The target is a NIPSNAP domain-containing protein from Sphingomonadales.

Target sequence: MNCKHLLLSVAAAVSAAAMSAPASAQIELYKDYEPSPQVVEMTTVQVDDGQFETYLQGLKSTWIASNEVAKKLGIIKDYHIYWNTAPTVGTFDLVLEIVYPSVEDWAGSKANYMKFLDAYGKANIDKGDETVRSLYNKIREIKATYVMREVIVH

Starting minibinder: MKLLTLEEFKNKYDLEKLEKLYERFKIDFPVEADELFKNLEEFIEAMYYRHFFQSFDGQAEFFFEKMVQ

In silico complex, binder last:
Amino acid sequence: MNCKHLLLSVAAAVSAAAMSAPASAQIELYKDYEPSPQVVEMTTVQVDDGQFETYLQGLKSTWIASNEVAKKLGIIKDYHIYWNTAPTVGTFDLVLEIVYPSVEDWAGSKANYMKFLDAYGKANIDKGDETVRSLYNKIREIKATYVMREVIVH
Amino acid sequence: MKLLTLEEFKNKYDLEKLEKLYERFKIDFPVEADELFKNLEEFIEAMYYRHFFQSFDGQAEFFFEKMVQ
Repeated sequence: MNCKHLLLSVAAAVSAAAMSAPASAQIELYKDYEPSPQVVEMTTVQVDDGQFETYLQGLKSTWIASNEVAKKLGIIKDYHIYWNTAPTVGTFDLVLEIVYPSVEDWAGSKANYMKFLDAYGKANIDKGDETVRSLYNKIREIKATYVMREVIVH
Repeated sequence: MKLLTLEEFKNKYDLEKLEKLYERFKIDFPVEADELFKNLEEFIEAMYYRHFFQSFDGQAEFFFEKMVQ
């Protein structure tokens, strides 16, 4: 609860009396807002002209198939592919989103890796790696990755 | 991307960068960091196993290449 209070304590030692008089409106971490326990990871992707459907077809047997396994195991809560359909300055076409139930699931562990490897299989991992090198790297560019938490305001 | 051994992972992203990432993680996720990792070595092992989950479109490699610039 006290990270912001450490920074505020240098100023707050001066402001203590003032804060007691007018302090009813201050928003405070872990009292008035907190991050969701979930972690949302979004990857933005620009797909070469004419390759949109080719890329999606590839994702079906790689990214989507693997995330279905991870979801069944409870390692991820969900996954989504968003299509950027607005006519804007074209920096990306798709967002690949993974929702983790917790920071622990996002961070990774040997236990979760072994469960995934056992369920998904080494051959499918190898096929995915080959698809990235032989197809995806030729038809798309990853633009950015964002690791985000929903802010819950009370 | 090729699957790395733990030693190859440590060499690729070097200890100083991984330590900076751990300090950022402790600031960004103070409760979870305290619950999950006793030290840097446990954090690095977790990041190593995370790296395997997101290799299926190059996402993990991109994350680690850009994260500690």

All structures and effects here come from computational prediction, and real binding may differ.

Problem: The first round applies p.Ala46Leu/p.Asp57Pro to the starting binder, our baseline. Ala46 grazes target Ala107 and Gly108. Loop residue Asp57 hydrogen-bonds to target Tyr55, touches Leu96 and Tyr136, and holds Arg140 through a salt bridge and a backbone hydrogen bond. What happens?

Solution: Predicted binding is far weaker, and the binder cannot be placed reliably. Proline lacks both the charge and the backbone NH of aspartate, making it the likelier culprit, though Leu46 may contribute.

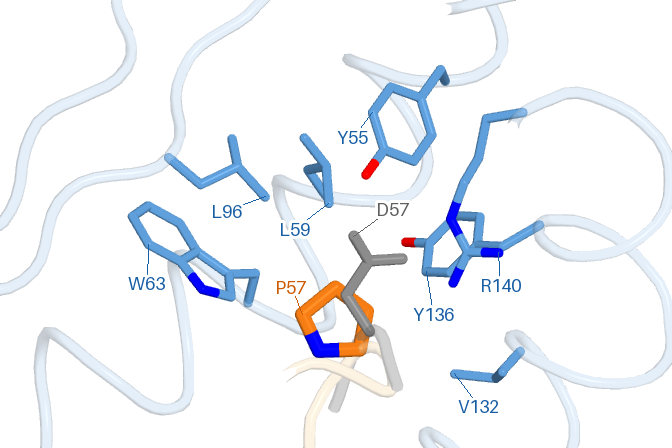
Binder p.Asp57Pro, old side chain gray and new orange, with target residues including Tyr55, Tyr136 and Arg140 in blue. The close-ups each come from a single predicted structure, whose polar contacts are dashed; the text goes by what most predictions agree on, which may be fewer bonds.

Problem: Binder Leu3 lightly touches target Ile125, as binder Ala46 does target Ala107 and Gly108. How does p.Leu3Lys/p.Ala46Gln fare?

Solution: The predicted effect is negative. Both new residues remain marginal contacts, with Gln46 also brushing target Ser109, while binder Phe62 loses target Thr145. These small shifts do not clearly explain the decline.

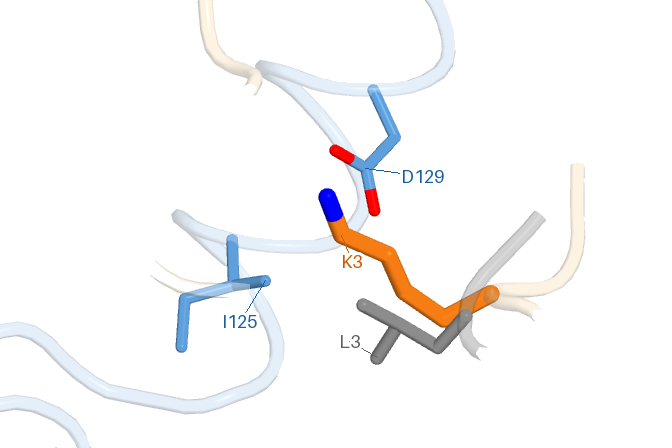
Binder p.Leu3Lys with target Ile125 and Asp129.

Problem: Binder loop residue Phe56 nestles among target Ser66, Phe116, Tyr120 and Ile125. What does p.Phe56Ile do?

Solution: Predicted binding is about the same, so the baseline stays. Ile56 rests against target Thr62 and Tyr120, suggesting that this largely hydrophobic patch accepts a nonpolar side chain without a ring.

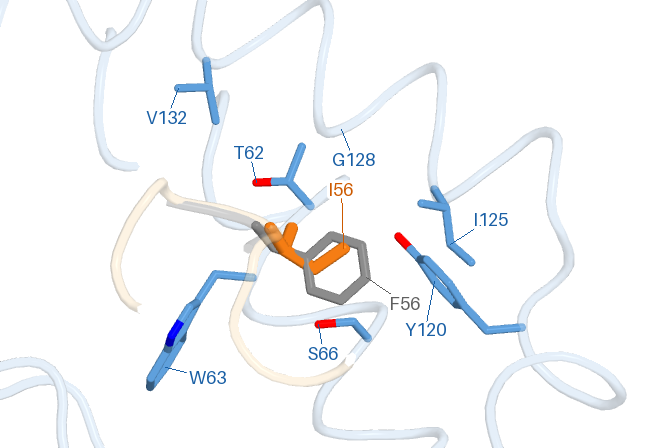
Binder p.Phe56Ile with target residues including Thr62, Ser66, Tyr120 and Ile125.

Problem: In the binder's third helix, Glu32 lies against target Val103 and forms a salt bridge with Arg149. What follows from p.Glu32Asp?

Solution: The substitution is predicted to weaken binding. Asp32 keeps target Val103 but loses the bridge, probably because it is a carbon shorter. Elsewhere, binder Phe63 leaves target Trp106, and binder Asp57 gains a hydrogen bond to target Trp63.

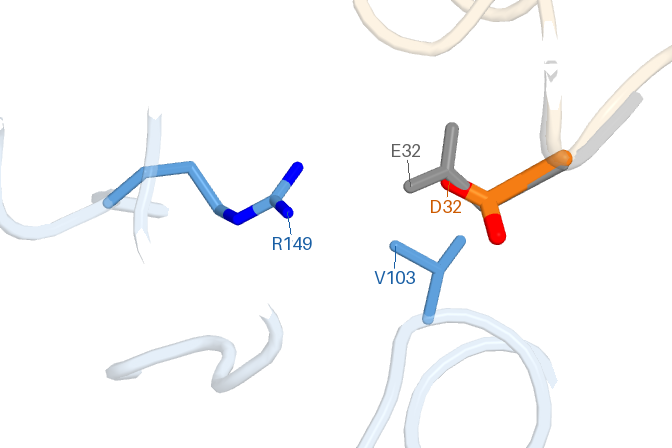
Binder p.Glu32Asp with target Val103 and Arg149.

Problem: In the binder's loops, Phe37 skims target Ala107, and Phe53 sits against target Ile75, Asn112, Tyr113 and Phe116. What about p.Phe37Trp/p.Phe53Met?

Solution: The predicted effect is neutral, and neither is kept. Met53 retains the same partners, as suits a flexible hydrophobic replacement. Trp37 settles onto target Ala107, a gain perhaps offset by binder Phe25 and Phe29 losing target Val103 and Arg149, respectively.

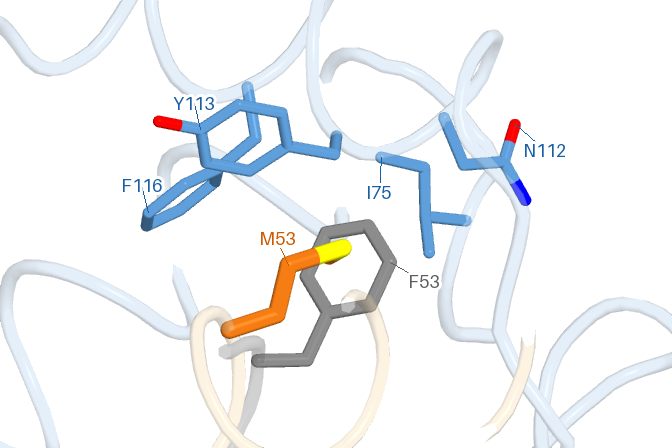
Binder p.Phe53Met with target Ile75, Asn112, Tyr113 and Phe116.

Problem: Phe25, in the binder's second helix, contacts target Val103 and Trp106. How does the design respond to p.Phe25Leu?

Solution: The modelled interface is about as good as before, and the baseline stands. Leu25 has no stable target contact, while binder Ala46 closes onto target Ala107. The ring's contacts appear dispensable here.

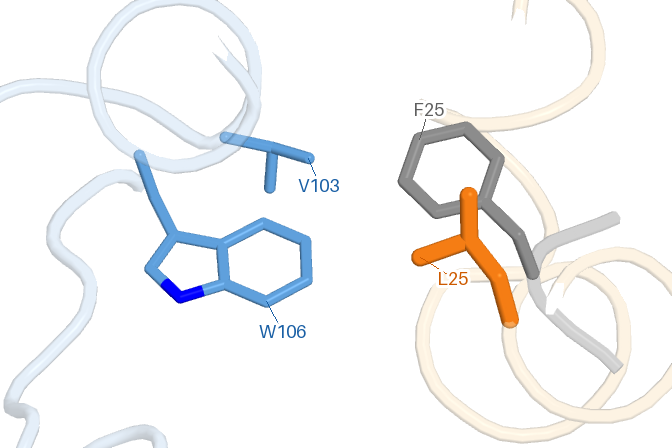
Binder p.Phe25Leu with target Val103 and Trp106.

Problem: Phe52, in the binder's fourth helix, leans on target Tyr113. What is the effect of p.Phe52Ala?

Solution: The design is predicted to bind more tightly and becomes the baseline. Ala52 still reaches target Tyr113, and neighbouring binder Phe53 trades that tyrosine for target Ala70. Removing the bulky ring may let the adjacent loop settle more comfortably.

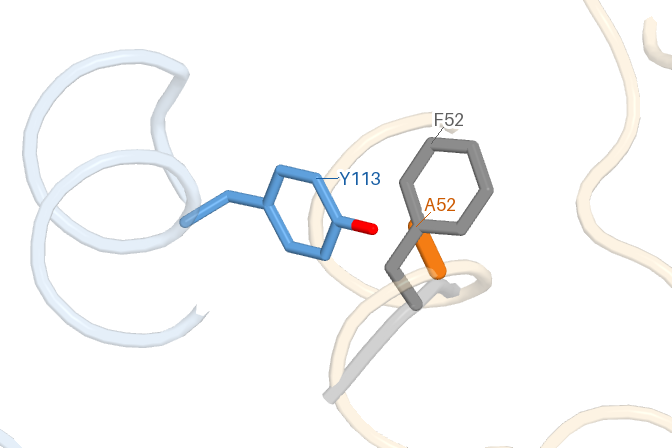
Binder p.Phe52Ala with target Tyr113.

Problem: Binder Lys2 brushes target Asp129 and Arg133, while binder loop residue Phe29 rests on target Val103 and Arg149. What comes of p.Lys2Asn/p.Phe29Asp?

Solution: The modelled interface deteriorates. Asn2 brushes only target Asp129, and Asp29 abandons the ring's partners to hydrogen-bond with target Tyr30. A polar bond may be poor compensation for lost nonpolar packing, though the two substitutions cannot be separated.

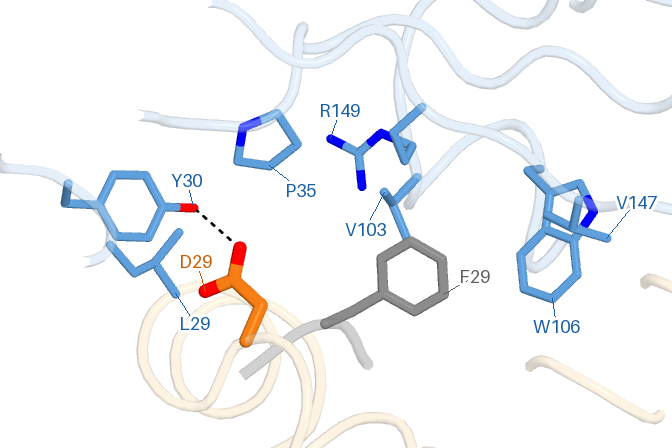
Binder p.Phe29Asp with target residues including Tyr30, Val103 and Arg149.

Problem: Binder Phe29 and Glu32 both touch target Val103 and engage Arg149, the former by packing and the latter by charge. Where does p.Phe29Tyr/p.Glu32Tyr lead?

Solution: The predicted effect is strongly negative. Both tyrosines lie against target Arg149, but only Tyr32 touches target Val103, and the salt bridge is gone. As with Asp32, losing that bridge is a plausible cause, and Tyr29 may add to the cost.

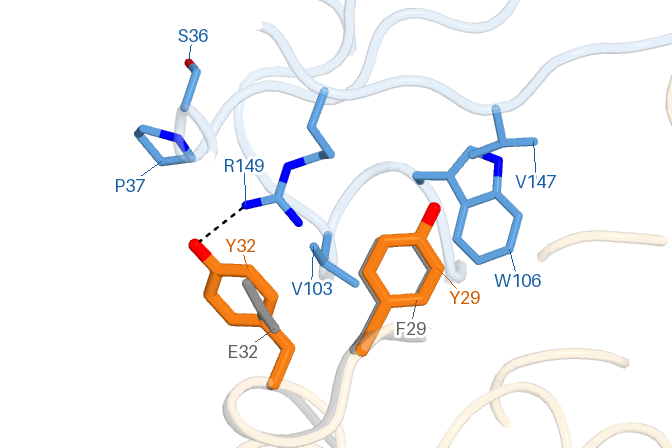
Binder p.Phe29Tyr/p.Glu32Tyr with target residues including Val103, Trp106 and Arg149.

Problem: Binder Phe53 now contacts target Ala70, Ile75 and Phe116, and binder Phe56 contacts target Ser66, Phe116, Tyr120 and Ile125. How does p.Phe53Leu/p.Phe56Met compare?

Solution: Predicted binding is essentially unchanged, so both phenylalanines stay. Leu53 meets target Asn112, Tyr113 and Phe116, while Met56 finds target Trp63, Ile125 and Gly128. Again, this surface seems to accommodate several hydrophobic shapes.

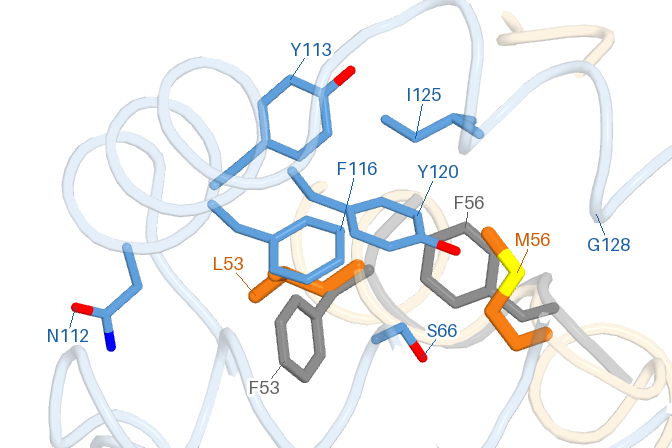
Binder p.Phe53Leu/p.Phe56Met with target residues including Tyr113, Phe116 and Ile125.

Problem: Leu36, in the binder's third helix, presses on target Val103 and Glu104, and binder Ala46 just reaches target Ala107 and Gly108. What does p.Leu36Ile/p.Ala46Asp bring?

Solution: This variant is predicted to bind more weakly. Ile36 keeps the same partners, and Asp46 lies against target Gly108. The contacts give no clear reason, though both new residues generally favor helices less than those they replace.

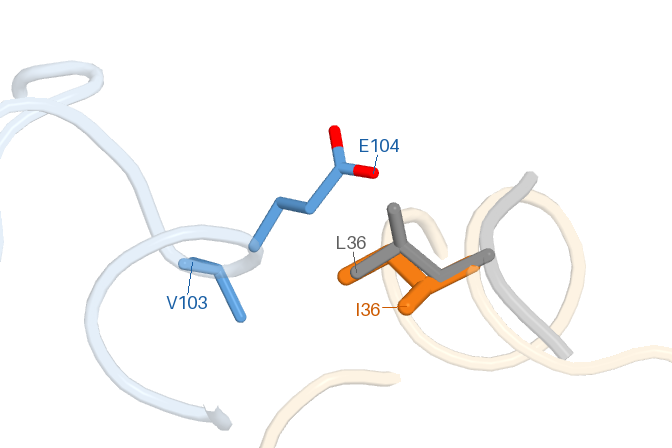
Binder p.Leu36Ile with target Val103 and Glu104.

Problem: In the binder's fourth helix, Arg50 forms a salt bridge with target Glu41, hydrogen-bonds to the Trp106 backbone, and lies along Trp106 and Ala107. Binder Ala46 grazes target Ala107 and Gly108. What happens with p.Ala46Ser/p.Arg50Leu?

Solution: Predicted binding is weaker. Ser46 hydrogen-bonds to the target backbone at Ala107 and Gly108, but Leu50 keeps only its packing against target Trp106. Losing arginine's polar interactions probably outweighs whatever serine adds.

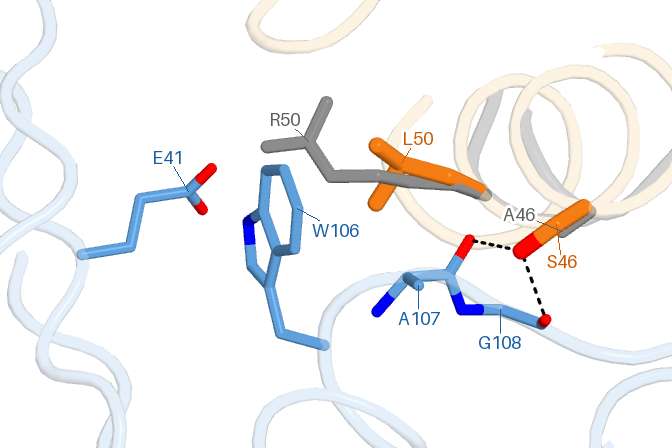
Binder p.Ala46Ser/p.Arg50Leu with target Glu41, Trp106, Ala107 and Gly108.

Problem: In this baseline, binder Asp57 touches target Trp63 and Tyr136, and its backbone hydrogen-bonds to target Arg140. Binder Ala46 still skims target Ala107 and Gly108. How does p.Ala46Ser/p.Asp57Asn fare?

Solution: The modelled interface improves, and both substitutions join the baseline. Ser46 again bonds to the target backbone at Ala107 and Gly108. Asn57 hydrogen-bonds to target Tyr55 while keeping Trp63 and Arg140, and binder Gln59 gains a bond to target Glu41. The added hydrogen bonds likely help, but the credit belongs to the pair.

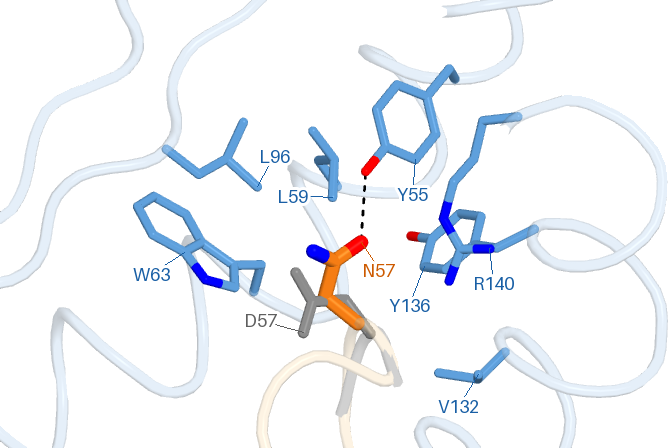
Binder p.Asp57Asn with target residues including Tyr55, Trp63 and Arg140.

Problem: Binder Arg50 pairs with target Glu41 and holds Trp106 by packing and a bond to its backbone. What does p.Arg50Lys change?

Solution: Predicted binding holds level, and arginine stays. Lys50 reproduces those interactions and adds target Ala107, while binder Gln59 loses its bond to target Glu41. Either long, positive side chain seems to serve.

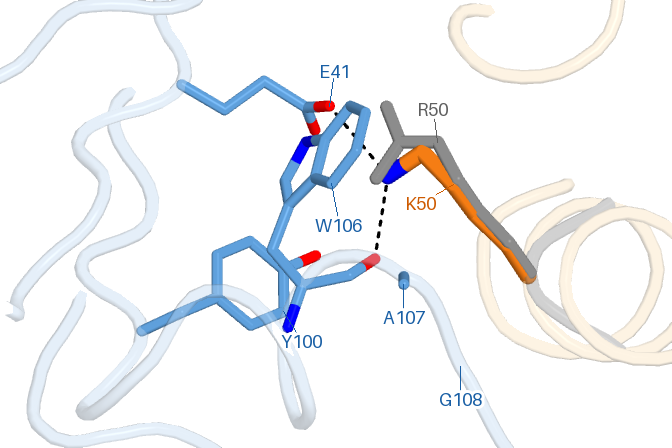
Binder p.Arg50Lys with target residues including Glu41, Trp106 and Ala107.

Problem: Ala33, in the binder's third helix, has no lasting target contact, while binder Arg50 engages target Glu41 and Trp106. What results from p.Ala33Ile/p.Arg50Lys?

Solution: The pair is predicted to strengthen binding and is carried forward. Lys50 behaves as before, and Ile33 only grazes target Val103. Since lysine alone is neutral, the gain probably needs Ile33, alone or with Lys50. The contacts, including several lost elsewhere, do not show why.

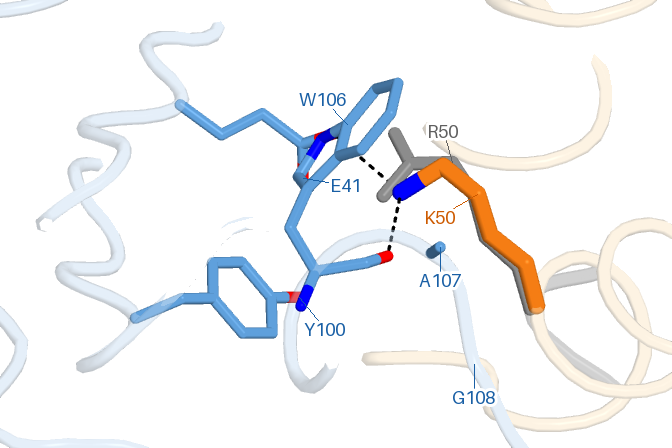
Binder p.Arg50Lys with target Glu41, Tyr100, Trp106, Ala107 and Gly108.

Problem: Binder Phe56 now fits among target Thr62, Ser66, Phe116, Tyr120, Ile125, Gly128 and Asp129. In the same binder loop, Gly58 lightly touches target Val132, Arg140 and Ile142. What about p.Phe56Tyr/p.Gly58Asp?

Solution: The predicted effect is negative. Asp58 contacts target Val132 and forms a salt bridge with Arg140, but Tyr56 retains only target Ser66, Phe116 and Ile125. Binder Asn57 loses its bonds to target Tyr55 and Arg140. Adding a hydroxyl, replacing the flexible glycine, or both may unsettle the loop.

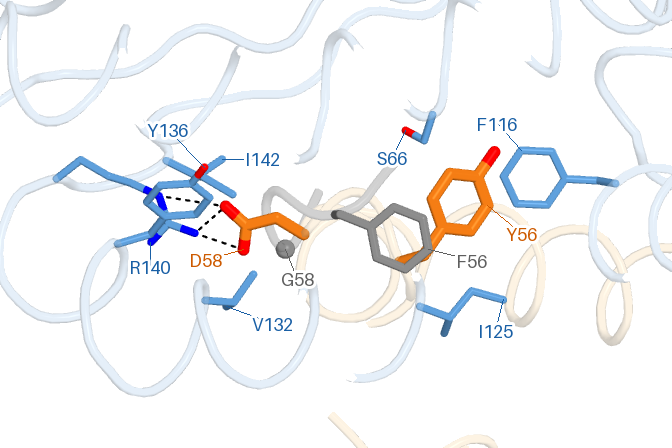
Binder p.Phe56Tyr/p.Gly58Asp with target residues including Phe116, Val132 and Arg140.

Problem: Binder Phe29 now rests on target Val103 and Trp106, and Phe62, in the binder's fifth helix, covers target Ile142 and Ala144. How does p.Phe29Tyr/p.Phe62Glu turn out?

Solution: The modelled interface deteriorates sharply. Tyr29 contacts target Val103 and Arg149, while Glu62 keeps the old partners and hydrogen-bonds to target Thr145. A charge on this nonpolar strand surface may be costly, but Tyr29 also appears in an earlier steep decline, so either could be responsible.

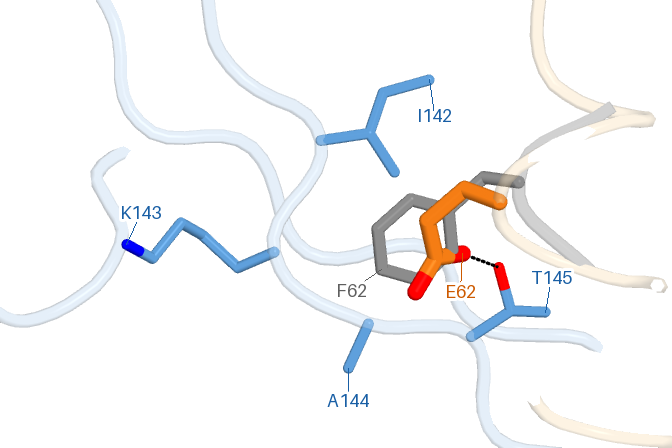
Binder p.Phe62Glu with target Ile142, Lys143, Ala144 and Thr145.

Problem: Binder Glu32 touches target Val103 and bridges to Arg149, while binder Lys50 engages target Glu41, Trp106 and Ala107. What is the effect of p.Glu32Ser/p.Lys50Arg?

Solution: Predicted binding is much weaker. Arg50 preserves lysine's interactions, whereas Ser32 makes no consistent target contact. Given the earlier tie between arginine and lysine, losing Glu32 and its salt bridge is the likelier cause.

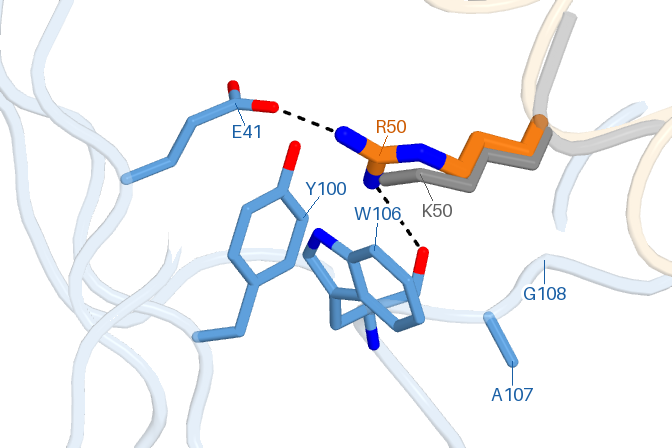
Binder p.Lys50Arg with target residues including Glu41, Trp106 and Ala107.

The best design carries p.Ala33Ile/p.Ala46Ser/p.Arg50Lys/p.Phe52Ala/p.Asp57Asn. Its interface is modelled with confidence, and its predicted binding is far stronger than that of the start.

Final sequence: MKLLTLEEFKNKYDLEKLEKLYERFKIDFPVEIDELFKNLEEFIESMYYKHAFQSFNGQAEFFFEKMVQ

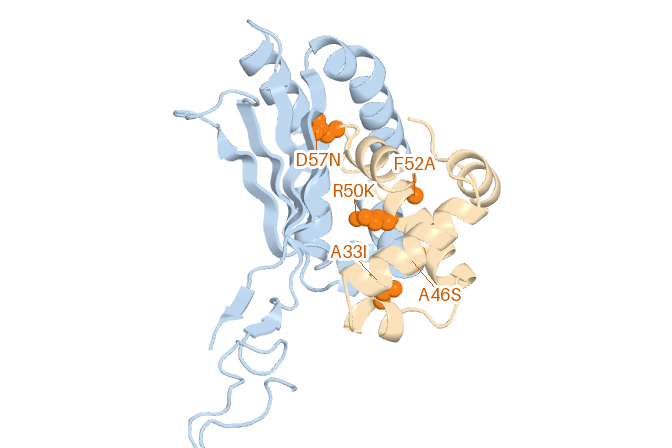
The final complex, target pale blue and binder pale orange, with side chains that differ from the start as orange spheres.

The predictions favor two charged anchors on the binder: a glutamate at 32, long enough to reach target Arg149, and lysine or arginine at 50, facing target Glu41 and the Trp106 backbone. They also favor binder Ser46 and Asn57 together, the first bonding to the target backbone at Ala107 and Gly108, the second to target Tyr55 and Arg140. Alanine is preferred to phenylalanine at binder position 52, and isoleucine to alanine at 33, at least alongside Lys50.

Around these anchors, the favored binder is hydrophobic. Positions 53 and 56 cover the patch around target Phe116 and tolerate several nonpolar shapes. Phenylalanine remains the best-supported choice at 29, against target Val103 and Trp106, and at 62, against target Ile142 and Ala144. The predictions argue against giving up either anchor. On the less certain evidence of paired substitutions, they also discourage proline at 57, larger residues than serine at 46, and added polarity at 29, 56, 58 or 62, even when it offers a new hydrogen bond or salt bridge.